User: The target is a barstar (barnase inhibitor) domain-containing protein from Streptomycetaceae: MNHYWTGEAPWVHHLDADARHSSFFLPPSGTSYVARLDGARMGDEQAVFEHMSACLRFPVYFGWNWNAVADCLQDMKWVPADHYLVVIERSALVLQEWDEDREILLRILNTAGRRWGQGLDRPGKSFNSLLL

The starting design is an 83-residue minibinder: QDAKALVLFMLDLMYKMGKEAGNGPSVIIKTDDETNEEWYQKLLEVVDSMDDDEVPNEDEYVSANKEELKEMIKEMMEEEEEQ

Predicted structure:
Amino acid sequence: MNHYWTGEAPWVHHLDADARHSSFFLPPSGTSYVARLDGARMGDEQAVFEHMSACLRFPVYFGWNWNAVADCLQDMKWVPADHYLVVIERSALVLQEWDEDREILLRILNTAGRRWGQGLDRPGKSFNSLLL
Amino acid sequence: QDAKALVLFMLDLMYKMGKEAGNGPSVIIKTDDETNEEWYQKLLEVVDSMDDDEVPNEDEYVSANKEELKEMIKEMMEEEEEQ
């Protein structure tokens, strides 16, 4: 079972102490893309926008706001793939003093997973996030 | 946590075998022209090519020599075949 490459909820994953072998699932059929983000570089809203845009190669028309982040994650046509996995290292540092913004980011990541996995025009595709 | 260190190490391995997607910290780790067997064989070859001192040397890493890593990878492949 491709736990971190799933089209079904949940799409935002926290590493479980019992997840030893599941974290090394074979990537699914098709093109699989991994991006590694560092929570230490995601301490406030502007830092998140800068780090995500650099790591996920957001296009020049990126609007530098939360709605723009959501749109980019649901699009990703500048890095075409069938399966996306965004790994956020040191995730406890992500927006550590900005609870409301942290919840916005988590909802955006979850929505991207839902839109990729449950989209009628996207059979067999997925978008997931792994928080370490 | 030993599981966290192992996940980070396996991600590093996948990054080493992957194709860079530009100058960012992101990669294409598997393409649609690769069978699962071909992909796993490439992963085993990366492990084979590593010196022992290239393995992350943190207390958090669940230490394995190269043979233990190859056995873990083979077990993952066998589990997927049973699906």
């Amino acid at each position: 079972m491709n736990h971190y490459w799933t089209g079904e909820a949940p799409w935002v994953h926290h590493l479980d102490a019992d997840a030893r072998h599941s974290s090394f699932f074979l990537p699914p059929s098709g093109t699989s893309y991994v991006a590694r983000l560092d929570g230490a570089r995601m301490g406030d809203e502007q830092a998140v926008f800068e780090h995500m845009s650099a790591c996920l190669r957001f296009p020049v028309y990126f609007g530098w706001n939360w709605n723009a982040v959501a749109d980019c994650l649901q699009d990703m046509k500048w890095v075409p793939a069938d399966h996306y996995l965004v790994v956020i290292e040191r995730s406890a540092l992500v927006l550590q003093e900005w609870d409301e913004d942290r919840e916005i980011l988590l909802r955006i990541l979850n929505t991207a997973g839902r839109r990729w996995g449950q989209g009628l025009d996207r059979p067999g595709k997925s978008f997931n996030s792994l928080l370490l | 946590q030993d599981a966290k260190a192992l996940v980070l190490f396996m991600l590093d391995l996948m990054y080493k075998m992957g194709k860079e997607a530009g100058n960012g910290p992101s990669v294409i780790i598997k393409t649609d022209d690769e069978t699962n067997e071909e992909w796993y064989q490439k992963l085993l070859e990366v492990v084979d090519s590593m010196d022992d001192d290239e393995v992350p040397n943190e207390d958090e890493y669940v230490s394995a020599n190269k043979e233990e890593l190859k056995e873990m990878i083979k077990e993952m492949m066998e589990e997927e075949e049973e699906q």

Where do they meet?

Advisor: The binder's first helix lies against target Leu15, Phe24, Arg36, Val87 and Leu132, with binder Asp12 forming a salt bridge to Arg36. A short binder strand and its flanking loops pair through backbone hydrogen bonds with the target stretch from Ser32 to Arg36. The second and third helices cover target Phe24, Leu26 and Pro27.

All structures and binding changes here are computed predictions for each variant, not measurements.

User: With the starting design as the incumbent, what happens with L11F, D12I, K30I and M76Q?

Advisor: The mutant is predicted to be deleterious. No reliable complex emerges, so the cause is unclear. Isoleucine cannot keep Asp12's salt bridge to target Arg36, and glutamine puts a polar group where Met76 meets target Phe24, but neither change is isolated.

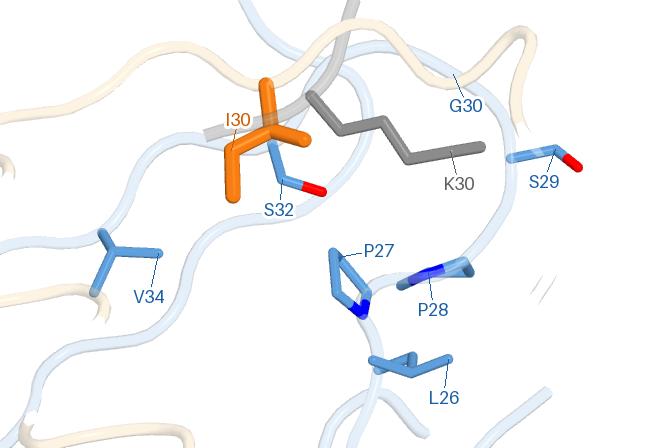
K30I near target Pro27, Pro28 and Ser32, with the old side chain gray, the new one orange and target residues blue. Only one of the repeated predictions is pictured each time, with dashes for its possible hydrogen bonds; some don't hold up in repeat predictions, and the text doesn't count them.

User: What about A3P, K4M, L8M and M10L?

Advisor: These are predicted to be neutral and are not kept. In the first helix, Pro3 settles against target Leu15 and Ala17, Met4 keeps lysine's partners, Met8 loses target Leu132, and Leu10 meets target Phe25 instead of Phe24. This face seems to accept various nonpolar side chains.

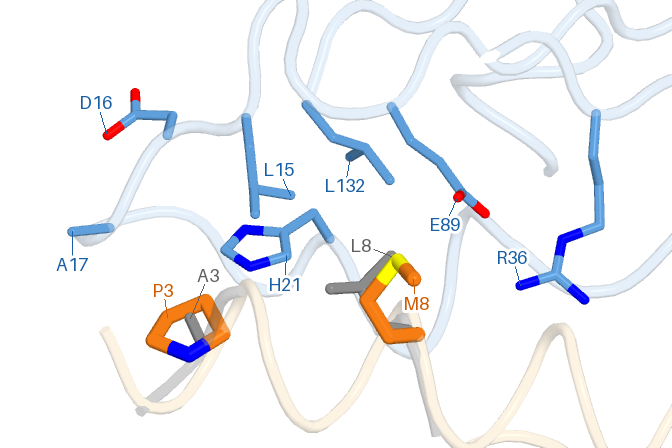
A3P and L8M with target Leu15, Ala17, Glu89 and Leu132.

User: And K4F, D12E, I28L and E75R?

Advisor: The mutant ranks level with the incumbent, which stays. Glu12 preserves the salt bridge to target Arg36, suggesting that either acid serves. Phe4 keeps target Leu15 but loses Leu132, Leu28 only grazes the target strand, and position 75 stays off the interface.

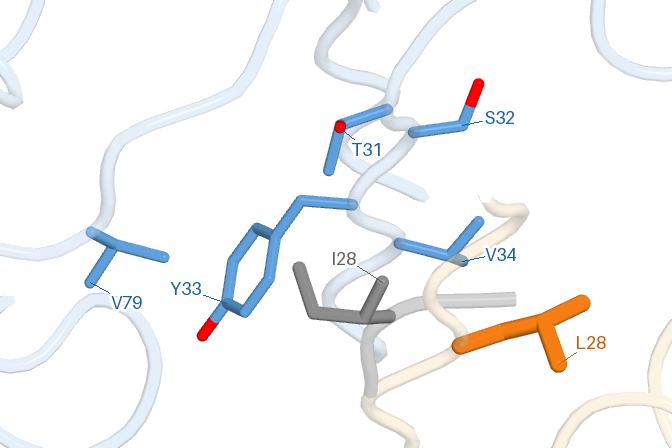
I28L beside target Thr31, Ser32 and Tyr33.

User: How do A3T, M10A, I28T and T31S fare?

Advisor: They score below the incumbent. The binder's placement becomes uncertain, leaving no new contacts to interpret. Alanine shortens the side chain that reaches target Phe24, and threonine makes position 28 more polar beside target Tyr33. Either might contribute.

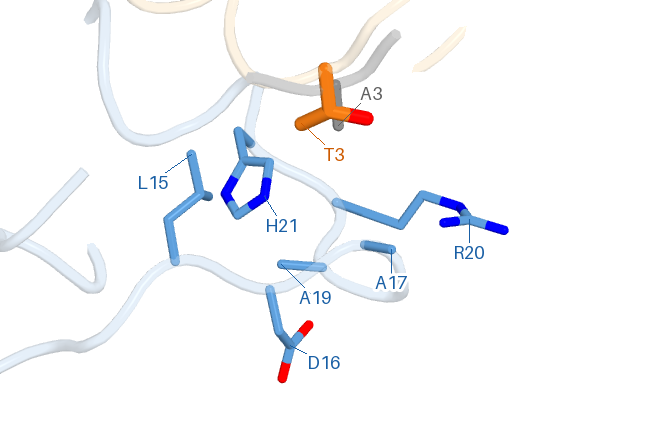
A3T near target Leu15, Asp16, Ala17 and Arg20.

User: What do P25G and E80D do?

Advisor: The pair is predicted to be neutral and is dropped. Gly25 gives up the loop's backbone bond to target Arg36 and its contact with Cys55, and binder Tyr15 loses its hydrogen bonds. Asp80 still touches target Leu26. Those lost contacts appear dispensable.

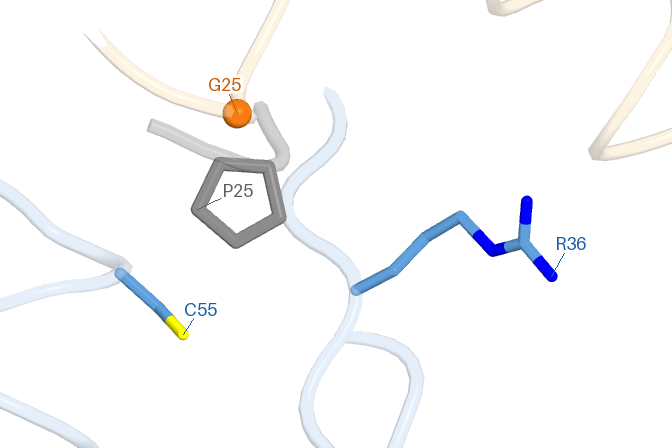
P25G with target Arg36 and Cys55.

User: Suppose the substitutions are L11K, Y15M, G22F and M76I.

Advisor: That mutant ranks lower. The model finds no dependable arrangement for it. One plausible cause is Lys11, which brings a positive charge to where leucine rests against target Val87 and the positively charged Arg36, though the other three changes could matter.

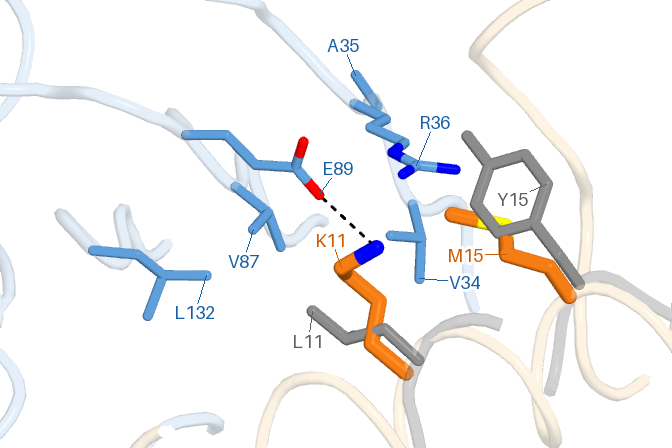
L11K and Y15M near target Val34, Arg36 and Val87.

User: What about K4L with Y15F?

Advisor: The predicted effect is neutral, so the incumbent stands. Leu4 touches target Leu15 and Leu132 as lysine does. Phe15 still lies against target Val34 and Arg36 but has no hydroxyl to bond with their backbone, suggesting that those bonds add little.

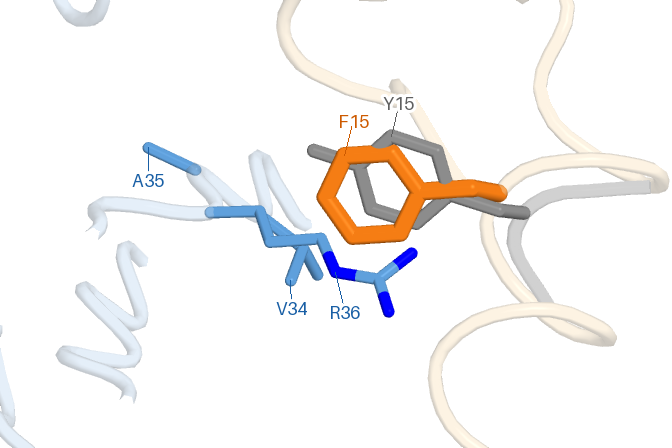
Y15F against target Val34, Ala35 and Arg36.

User: And L8V with I28V?

Advisor: This mutant scores alongside the incumbent and is set aside. Both shorter side chains pull back, Val8 from target Glu89 and Leu132, and Val28 from target Thr31 and Tyr33. Close packing at these two positions seems unnecessary here.

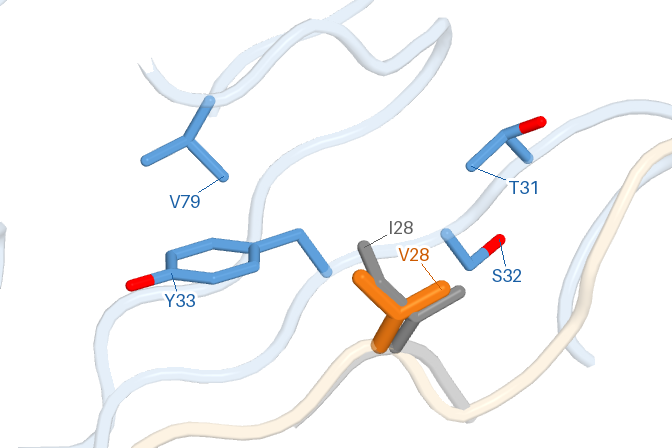
I28V beside target Thr31, Ser32 and Tyr33.

User: How does the binder take T31K and D32Y?

Advisor: They are predicted to be neutral and are not retained. In the loop after the strand, Lys31 gains contact with target Pro27 and a backbone bond to Gly30, while Tyr32's backbone bonds to target Ser29. Losses elsewhere, including binder Ile29 against target Trp5, may offset these gains.

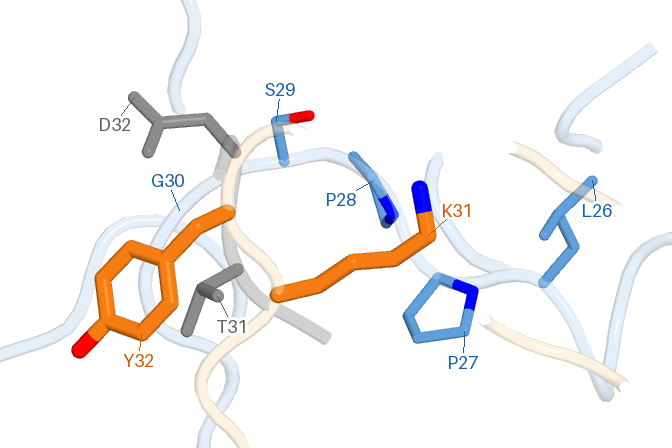
T31K and D32Y by target Pro27, Ser29 and Gly30, with the old binder overlaid on the new pose.

User: What comes of V7A and K30R?

Advisor: The mutant is predicted to be beneficial and becomes the incumbent. Ala7 keeps target Leu132 but releases Leu15. Arg30 lies along target Pro27, Pro28 and Ser29 and bonds to Pro27's backbone, replacing lysine's bonds to Pro28 and Ser32. Arginine's long, flat-ended side chain may suit this proline-rich loop, and a smaller residue 7 may let the helix resettle. Their shares cannot be separated.

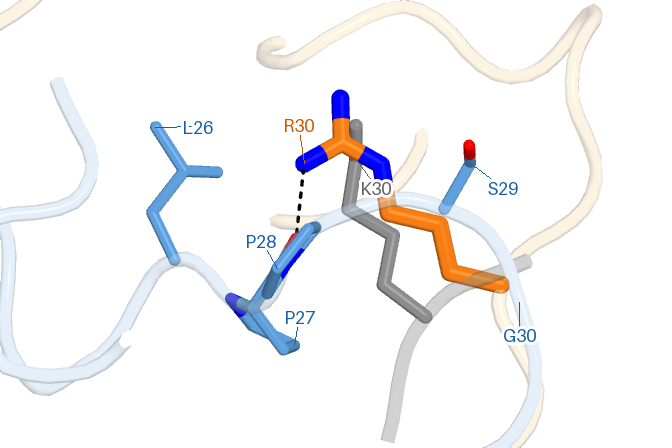
K30R along target Pro27, Pro28 and Ser29, with the old binder overlaid on the new pose.

User: On that background, what about M10Y, S26T, I29N and E79Y?

Advisor: The mutant ranks about equal and is not adopted. The binder shifts, Tyr10 spans target Phe24 and Phe25, and Tyr79 reaches target His21. Thr26 makes a backbone bond to target Val34, and Asn29 bonds to target Thr31. The contacts do not explain why these additions bring no predicted gain.

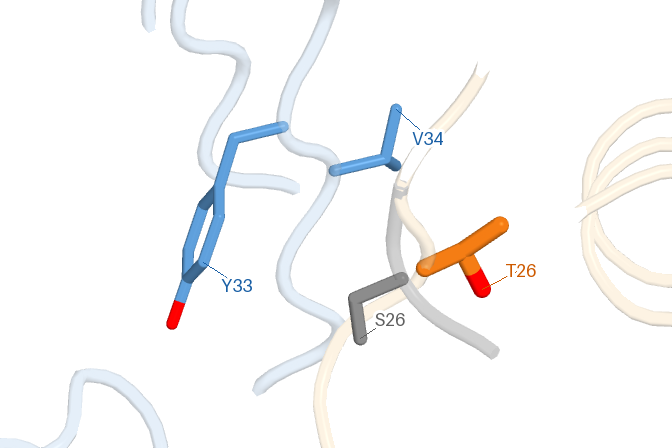
S26T with target Tyr33 and Val34.

User: And S26N, I28V, W39F and M76A?

Advisor: Together they are predicted to be deleterious. No trustworthy structure results. Three substitutions remove bulk, including Trp39's against target Leu26 and Pro27 and Met76's against target His21. The combined loss might matter, but no individual substitution can be blamed.

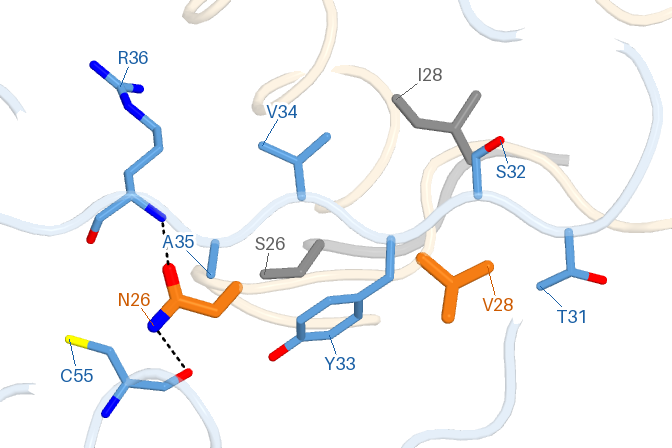
S26N and I28V near target Ser32, Tyr33 and Val34.

User: What happens with Y15A and S26N?

Advisor: This mutant scores far above the incumbent and replaces it. Asn26 keeps serine's contact with target Tyr33 and adds two hydrogen bonds to the backbone of target Val34, one from its own backbone and one from its side chain. An amide suits a strand edge, where backbone groups need partners.

Tyr15 has no steady target contact in the outgoing incumbent, and Ala15 has none either. Asn26 is therefore the more visible explanation, although removing tyrosine may help indirectly. It also appears in the preceding mutant, so its value probably depends on its surroundings.

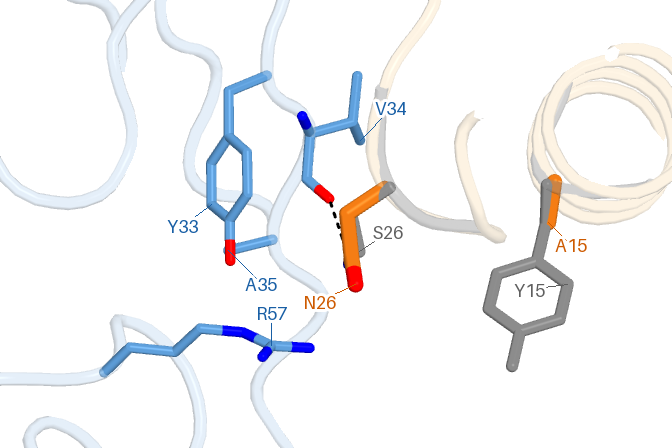
S26N and Y15A with target Tyr33, Val34 and Ala35.

User: How do L11F, W39F, V47L and D52E compare?

Advisor: They are predicted to be neutral, leaving the incumbent in place. Phe11 reaches further than leucine into a mostly nonpolar target pocket, adding Phe25, Val34, Leu85 and Leu130. Phe39 keeps target Leu26 and Pro27 but loses tryptophan's bond to the backbone of target Phe25. Gain and loss may cancel. Positions 47 and 52 lie off the interface.

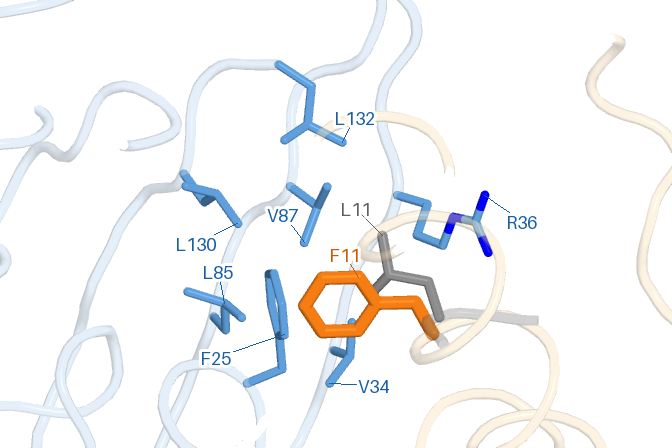
L11F among target Phe25, Val34, Leu85, Val87 and Leu130.

User: What about N36D and Q83N?

Advisor: The ranking hardly moves, and neither is kept. Binder Asp36 touches target Leu26 just as the similarly shaped asparagine does, and the terminal residue 83 has no lasting contact either way.

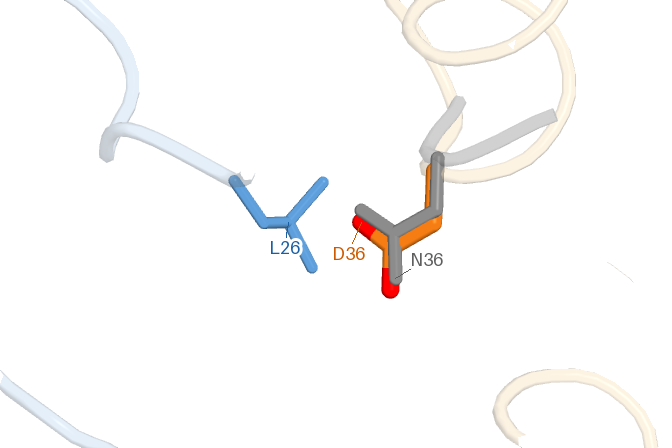
N36D beside target Leu26.

User: And L8M, D32Y, E80M and Q83H?

Advisor: This set is predicted to be neutral and is left behind. Met8 loses target Leu132, Tyr32 loses a hydrogen bond to target Ser29, and Met80 loses one to target Ser22. His83 stays clear. These peripheral contacts seem to count for little.

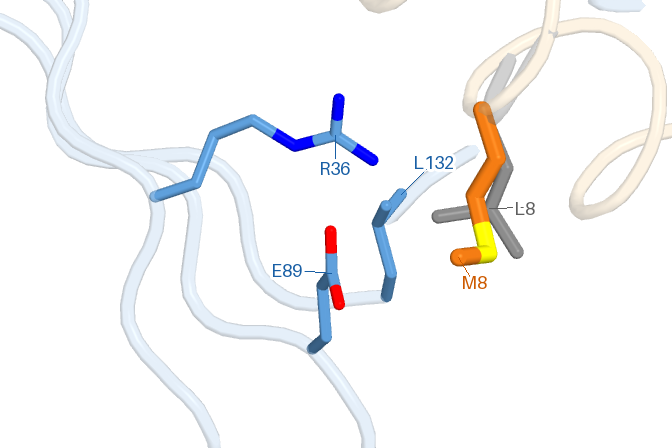
L8M near target Arg36, Glu89 and Leu132.

User: What do N36L and Y40L do?

Advisor: The mutant ranks far lower. In the second helix, Leu36 still touches target Leu26, but Leu40 loses both tyrosine's contact there and its bond to the backbone of target Ser22. The binder shifts, breaking Asn26's bonds to target Val34 and Ile28's to target Ser32. Tyr40's ring and hydroxyl may help hold the strands aligned, though Leu36 could share the blame.

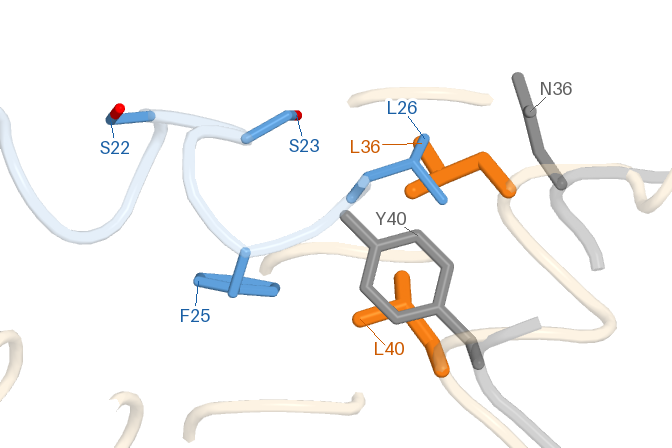
N36L and Y40L with target Ser22, Ser23, Phe25 and Leu26.

User: How about L11F, W39F, M76A and E81A?

Advisor: The mutant ranks higher and is the new incumbent. Phe11 fills the target pocket again, now touching Trp5 too, while Phe39 covers target Leu26 and Pro27. Ala76 withdraws from target Phe25, and Ala81, like glutamate, stays off the interface. Binder Leu6, Ala7 and Met10 gain target His21, Phe25 and Ser22, respectively.

L11F and W39F also occur in a neutral mutant, so their companions seem to matter. A smaller residue 76 may give the first helix room, although M76A and W39F also appear together in a deleterious mutant lacking Phe11.

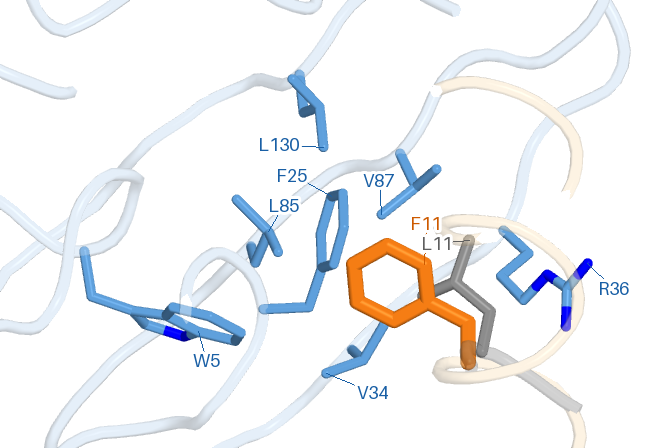
L11F among target Trp5, Phe25, Val34, Arg36, Leu85, Val87 and Leu130.

User: And A3L, L6I, M10V and I28E?

Advisor: These are predicted to be strongly deleterious, and the incumbent stays. Leu3 trades target Leu15 for Phe25, Ile6 loses target Arg20, His21, Ser22 and Phe25, and Val10 only brushes the target. Glu28 loses contact with target Pro27 and the backbone bond to Ser32. The binder moves, and Asn26's bonds to target Val34 break. Beta-branched residues may fit this helix poorly, and a charge may be unwelcome beside target Pro27, but neither effect is isolated.

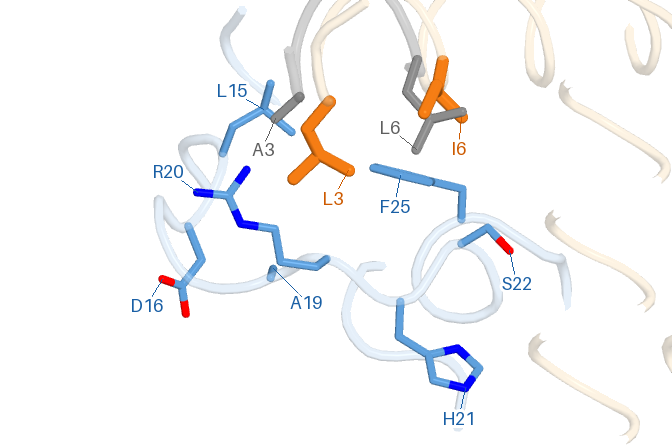
A3L and L6I near target Leu15, Arg20, His21 and Phe25.

User: Which design is best overall?

Advisor: The incumbent carrying V7A, L11F, Y15A, S26N, K30R, W39F, M76A and E81A. It ranks far above the start, and its modelled interface is confident.

Its sequence is: QDAKALALFMFDLMAKMGKEAGNGPNVIIRTDDETNEEFYQKLLEVVDSMDDDEVPNEDEYVSANKEELKEMIKEAMEEEAEQ

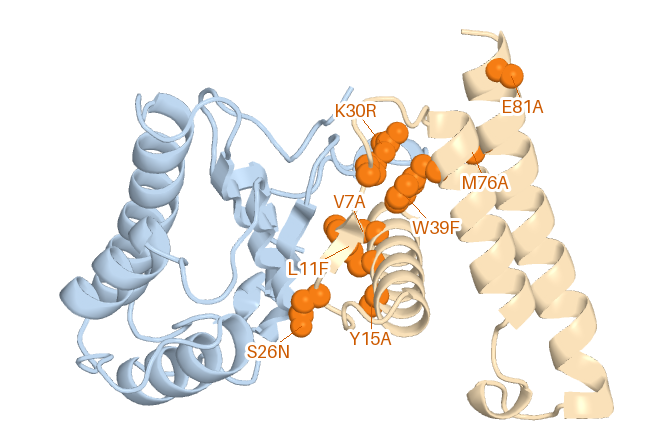
The whole final complex, with the target pale blue, the binder pale orange and side chains that differ from the start as orange spheres.

User: What does this target want from a binder?

Advisor: The predictions favor a nonpolar helix face beside a hydrogen-bonded strand, though the evidence comes from grouped substitutions. On the helix, binder Phe11 fills the pocket formed by target Trp5, Phe25, Val34, Leu85, Val87 and Leu130. Leu6 and Met10 cover target Ser22 and Phe25, position 7 is small, and an acid at 12 pairs with target Arg36.

Along the strand, they favor an amide at binder position 26 bonding to target Val34, a nonpolar residue at 28 with its backbone paired to target Ser32, and arginine at 30 along the proline-rich loop. On the second helix, an aromatic at 39 covers target Leu26 and Pro27, and Tyr40 bonds to target Ser22 and Ser23. Binder positions 4, 8, 32 and 80 appear tolerant.

The changes to avoid, each seen only within lower-ranking combinations, are a positive charge at 11, loss of the acid at 12, a short side chain at 10, isoleucine at 6, a polar or charged residue at 28, and leucine in place of Tyr40. Both of the steepest predicted losses come with a shifted binder and broken strand pairing.